# Recognition of QueH by an antibody Fv

Epoxyqueuosine reductase QueH, here from Eubacteriales, catalyzes the last step in the synthesis of the modified tRNA base queuosine. The site studied was a largely helical surface with adjoining loops, where charged and nonpolar side chains lay close together.

Target sequence: MSMQNFQIETDKAINALTGTQKPRLLLHSCCGPCSAYVLEYLTWHFSVTLLYYNPNIQPRQEYDLRLEHQLRLLAAFPQVALMPCGYDGTAYEETVRGLEREPEGGARCEACFRLRLGYAARMAADNGFDFFCTTLTVSPHKNAALINALGRTLGEAYGVSWLPSDFKKREGYKRSILLAEEYGLYRQNYCGCLYSKV

Starting Fv: VH: QVQLQQSDAELVKPGASVKISCKASGYTFTSGSTHWAKQKPEQGLEWIGYIRTFGQKAKYNEKFKGKATLTADKSSSTAYMQLNSLTSEDSAVYFCKRNPKDHWGQGTTLTVSS VL: DIQMTQSPASLSVSVGETVTITCRASENVFDFLAWYQQKQGKSPQLLVYAASNLKDGVPSRFSGSGSGTQYSLKINSLQSEDFGSYYCQHYFEGNRTFGGGTRLEIK

Residues are numbered sequentially along each chain. Antibody residues are labelled VH or VL, and unlabelled ones belong to QueH. All structures and binding outcomes described here came from computational prediction, not experiment.

In the starting model, VL Phe30, Phe32 and Phe92 covered a helical patch that included Leu146, Ala149, Leu150, Thr153 and Leu154. Around it, VL Asp31 paired with Arg114, VL Glu93 with Arg152, and VL Arg96 with Glu156. Each variant was made from, and compared with, the best design up to that point, called the working design.

## The VL loops and their VH neighbours

The first variant, VH p.Arg52His with VL p.Phe92Leu, was predicted to bind far more weakly than the starting design. VL Phe92 in CDR-L3 had rested against Ala149 and Thr153, while VH Arg52 in CDR-H2 only grazed Gly155 and the Gly159–Ser161 loop. The variant could not be placed reliably on the target. Losing the broad aromatic face was a plausible cause, although the shorter histidine may also have mattered.

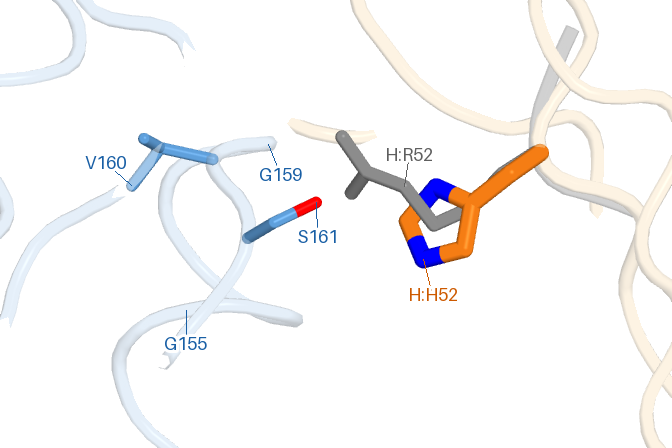
VH p.Arg52His overlaid on the earlier pose near Gly155 and Gly159–Ser161, with the old side chain gray, the new one orange and target residues blue. Throughout, dashed lines are the polar contacts of just the one model drawn; the description keeps to bonds found in a majority of the models.

Combining VH p.Gln56Gly with VL p.Asp31Gly was predicted to be strongly deleterious. VH Gln56 had made no lasting contact, but VL Asp31 in CDR-L1 had lain against Arg114 and formed a salt bridge with it. Glycine offers neither charge nor side-chain surface and loosens the backbone, which may explain why no dependable pose emerged.

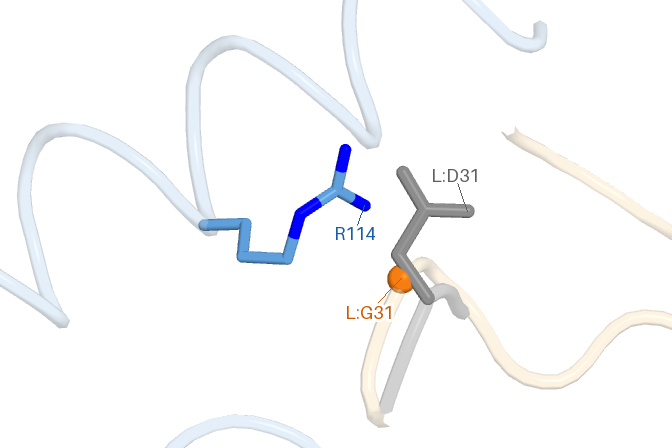
VL p.Asp31Gly beside target Arg114.

Next, VH p.Ser33Ala was paired with VL p.Asp31Gly, and the variant scored far below the working design. VH Ser33 had no persistent partner on QueH, and the binding mode was again uncertain. Two losses sharing one mutation pointed to the Arg114 salt bridge, although that mutation was never tested alone.

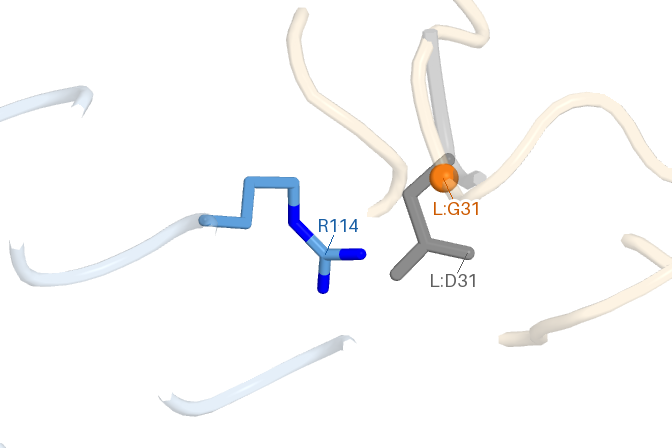
VL p.Asp31Gly in this variant, shown with target Arg114.

VL p.Asn28Gln together with VL p.Phe92Ile was predicted to destabilize the complex greatly, leaving no convincing pose. VL Asn28 had merely brushed Glu110, so suspicion fell on VL position 92. Isoleucine, like leucine, remains hydrophobic but may not reproduce the fit of a flat ring over Ala149 and Thr153.

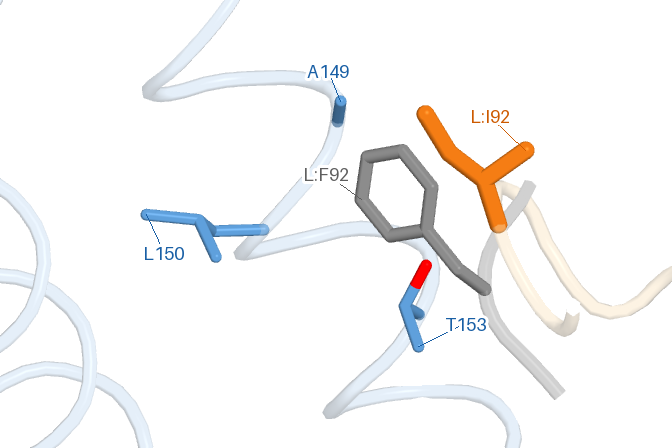
VL p.Phe92Ile near target Ala149, Leu150 and Thr153.

The variant carrying VH p.Ser31Ala and VL p.Asn28Asp also scored far below the working design. Both positions were peripheral, with VH Ser31 just reaching Gly159 and VL Asn28 just reaching Glu110. The mutations removed a hydroxyl and added a negative charge, but such faint contacts did not explain why the pose became uncertain.

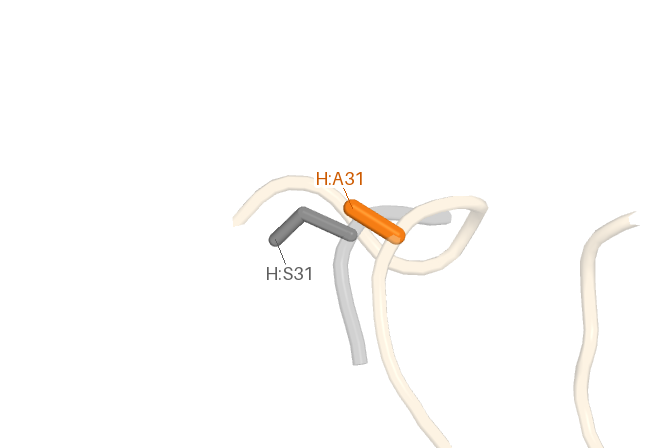
VH p.Ser31Ala overlaid on the earlier pose, with no target residue near enough to draw.

With VH p.Asn99Gln and VL p.Phe30Asp, predicted binding was much weaker and no trustworthy pose was found. VH Asn99 in CDR-H3 had hydrogen-bonded to the backbone of Glu156, a geometry that a longer amide might miss. VL Phe30 had lain against Glu110, Leu146 and Leu150, its backbone bonded to Arg114. Aspartate there would put a negative charge beside a glutamate and two leucines, probably a poor match.

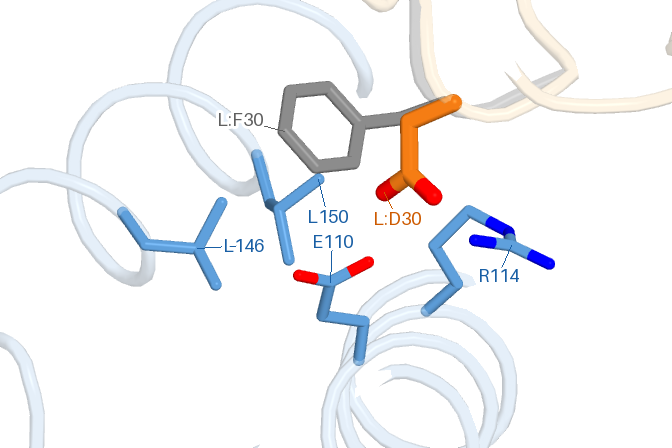
VL p.Phe30Asp overlaid on the earlier pose among target Glu110, Arg114, Leu146 and Leu150.

## CDR-H2, the target's loops and the helical patch

VH p.Phe54Lys combined with VL p.Ser52Asn was predicted to bind more tightly. VH Phe54 had found no steady partner, whereas the lysine formed a salt bridge with Asp130 in a target loop. VL position 52 made no lasting contact before or after. The new charge pair was therefore the likelier source of the gain, though it was not isolated. Both mutations were carried forward as the new working design.

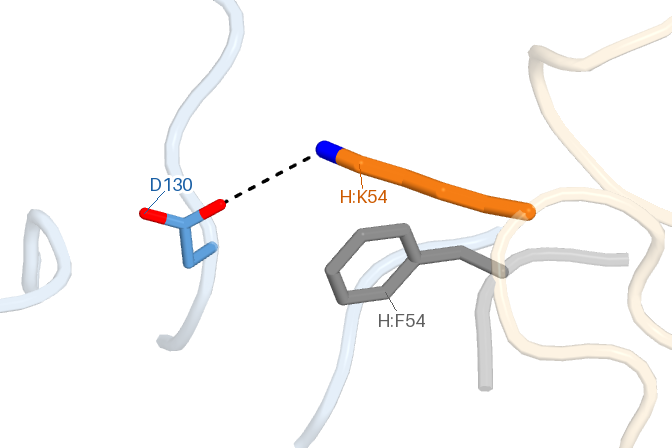
VH p.Phe54Lys with target Asp130.

Adding VH p.Arg52Tyr and VH p.Pro100Thr was predicted to be highly deleterious. In the updated working design, VH Arg52 hydrogen-bonded to the backbone of Gly159 and lay along Gly159 and Val160, while VH Pro100 leaned on Tyr158. The variant had no well-defined pose. A rigid tyrosine may have been unable to follow the loop as arginine did, and threonine changed both the polarity and the flexibility of CDR-H3.

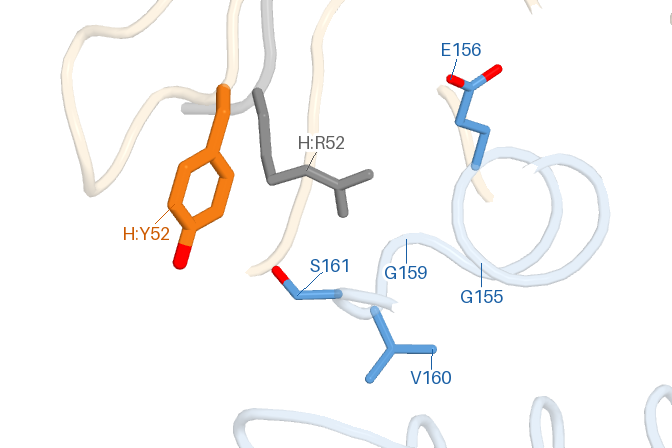
VH p.Arg52Tyr overlaid on the earlier pose near target Gly155, Glu156 and Gly159–Ser161.

VL p.Phe30Gln with VL p.Phe92Val scored far below the working design and could not be positioned with confidence. One ring had covered Glu110, Leu146 and Leu150, and the other Ala149 and Thr153. A polar amide and a small branched side chain presumably left too much of this patch uncovered, in keeping with the earlier variants at both positions.

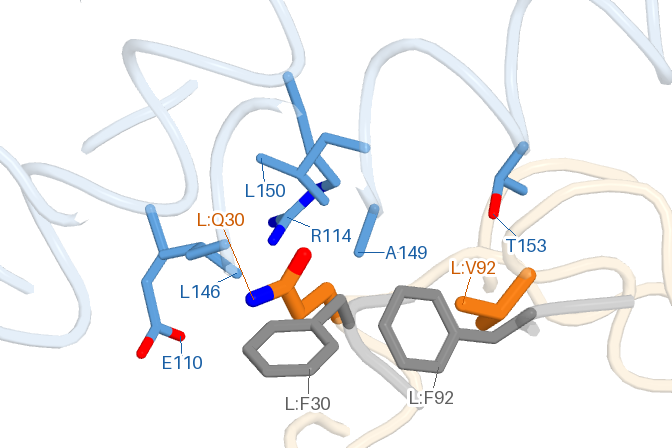
VL p.Phe30Gln and VL p.Phe92Val overlaid on the earlier pose near target Glu110, Arg114, Leu146, Ala149, Leu150 and Thr153.

## The region around Glu156

The pairing of VH p.Gly32Ile and VL p.Arg96Tyr was predicted to bind more weakly. VH position 32 only skimmed Gly159 with either residue. VL Arg96, however, had formed a salt bridge with Glu156, and the tyrosine found no steady contact.

The surroundings also rearranged. Glu156 lost its salt bridge to VH Lys59 and its packing with VH Tyr50, but gained a hydrogen bond from VH Ser33 and a salt bridge with VH Arg52. VH Pro100 shifted from Tyr158 to Ala157. These substitutes apparently did not make up for the original arrangement.

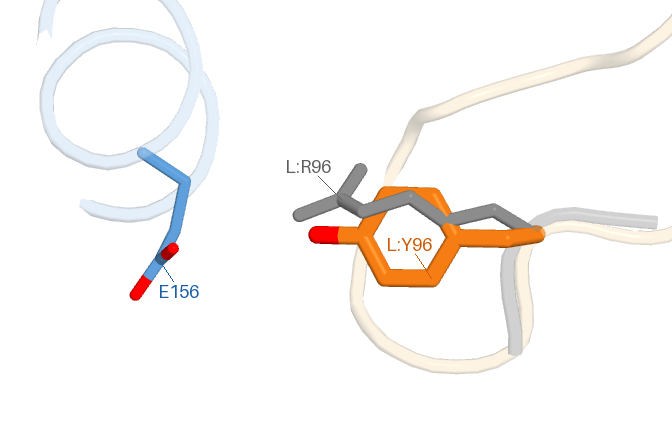
VL p.Arg96Tyr beside target Glu156.

VH p.Arg52Lys with VL p.Tyr91Leu was predicted to destabilize the complex severely. The lysine lost the arginine's hydrogen bond to Gly159 and only grazed Val160 and Ser161. VL Tyr91 had rested on Ala157, whereas the leucine scarcely reached Thr153. Positive charge alone thus seemed unable to preserve the loop contact, but either mutation could have caused the decline.

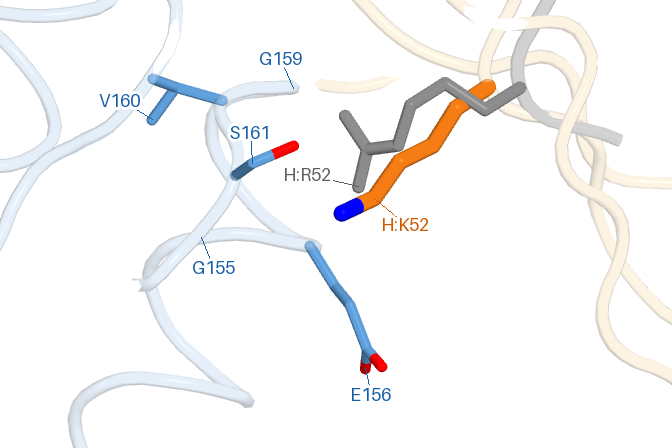
VH p.Arg52Lys near target Gly155, Glu156 and Gly159–Ser161.

For VH p.Arg52Glu plus VH p.Asn99Asp, the prediction was much weaker binding, with no reliable pose. VH Arg52 had bonded to the backbone of Gly159, and VH Asn99 to that of Glu156 and Ala157. Carboxylates cannot ordinarily donate hydrogen bonds to backbone carbonyls, and Glu156 may have repelled both.

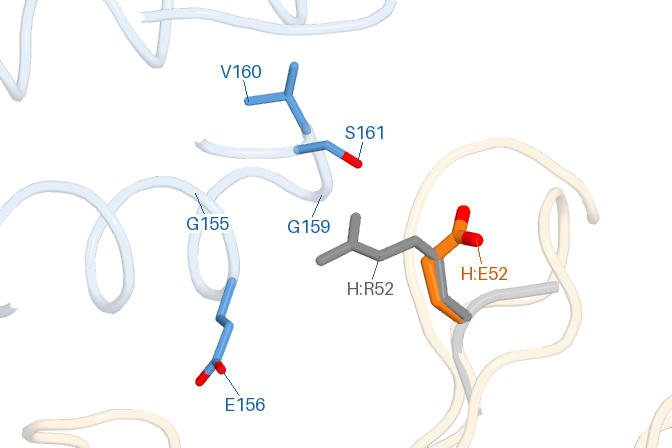
VH p.Arg52Glu overlaid on the earlier pose near target Gly155, Glu156 and Gly159–Ser161.

A variant with VH p.Gly32Phe and VH p.Tyr50Ser likewise scored far below the working design, and its placement was uncertain. Serine removed the ring that had pressed against Glu156. Phenylalanine added bulk where glycine had just reached Gly159, so crowding or backbone strain was also possible, as with the earlier isoleucine.

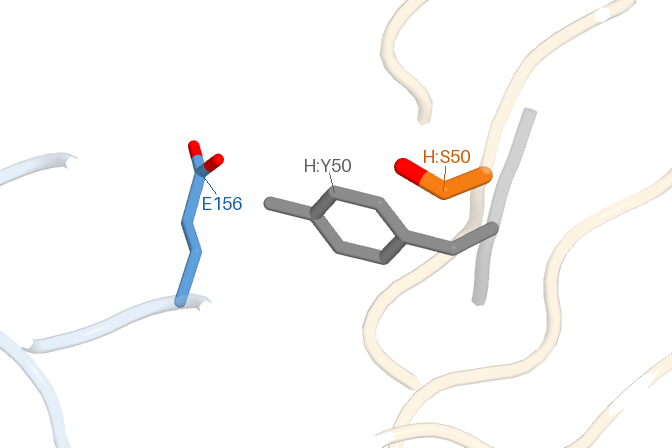
VH p.Tyr50Ser beside target Glu156.

## CDR-H3 and CDR-L1

VH p.Pro100Leu together with VL p.Phe30Tyr was predicted to be beneficial, and both mutations were kept. Where the proline had leaned on Tyr158, the leucine packed against Ala157 and made a backbone-to-backbone hydrogen bond with it. VH Asn99 now lay against Tyr158 and bonded to its backbone. VL Tyr30 retained the contacts with Glu110, Leu146 and Arg114 but lost Leu150.

Replacing proline frees a backbone NH, which may have helped. Threonine would have done the same in a variant that fared badly, so leucine's nonpolar side chain or the accompanying mutations probably mattered too.

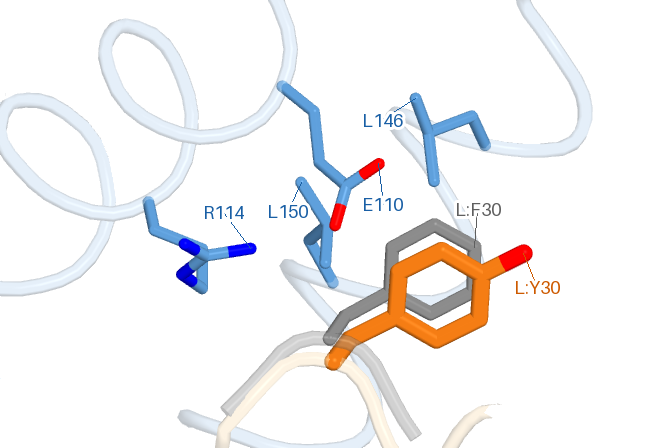
VL p.Phe30Tyr among target Glu110, Arg114, Leu146 and Leu150.

## The assembled interface

The best design overall carried VH p.Phe54Lys, VH p.Pro100Leu, VL p.Phe30Tyr and VL p.Ser52Asn. It was predicted to bind far more tightly than the starting Fv, with moderate confidence in the modelled interface. In this model, VH Arg52 hydrogen-bonded to Ser161, and VH Gly32 made a backbone bond with Gly159.

Resulting Fv: VH: QVQLQQSDAELVKPGASVKISCKASGYTFTSGSTHWAKQKPEQGLEWIGYIRTKGQKAKYNEKFKGKATLTADKSSSTAYMQLNSLTSEDSAVYFCKRNLKDHWGQGTTLTVSS VL: DIQMTQSPASLSVSVGETVTITCRASENVYDFLAWYQQKQGKSPQLLVYAANNLKDGVPSRFSGSGSGTQYSLKINSLQSEDFGSYYCQHYFEGNRTFGGGTRLEIK

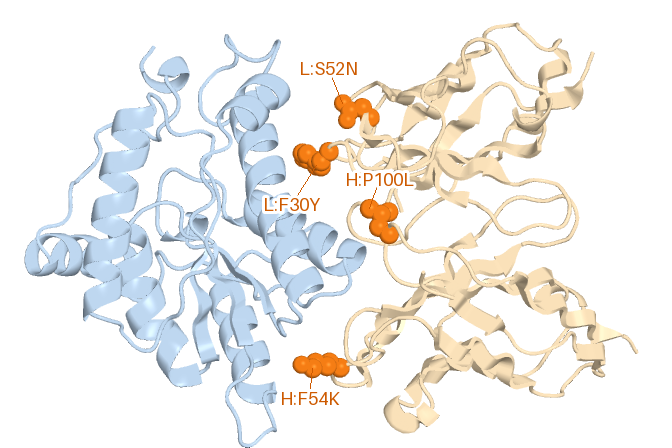
The whole complex, with QueH pale blue, the Fv pale orange and side chains that differ from the start shown as orange spheres.

## What QueH wants from a binder

The predictions favored aromatic cover for the helical surface: phenylalanine or tyrosine at VL 30, phenylalanine at VL 92 and tyrosine at VL 91. VL Phe32, never varied, covered Arg114, Leu150, Thr153 and Leu154.

They also favored complementary charges, with VL Asp31 facing Arg114, VH Lys54 facing Asp130, and VL Arg96 facing Glu156, supported by the ring of VH Tyr50. The unvaried VL Glu93 and VH Lys59 paired with Arg152 and Glu156, respectively. Along Ala157–Ser161, the preferred combination was VH Arg52, Asn99 and Leu100, which supplied hydrogen bonds and close packing, with glycine at VH 32.

The predictions argued against trading these rings for aliphatic or small polar side chains, removing salt bridges, replacing VH Arg52, or adding acids near Glu110 and Glu156. Because every variant carried two mutations, each preference at a single position remained an inference.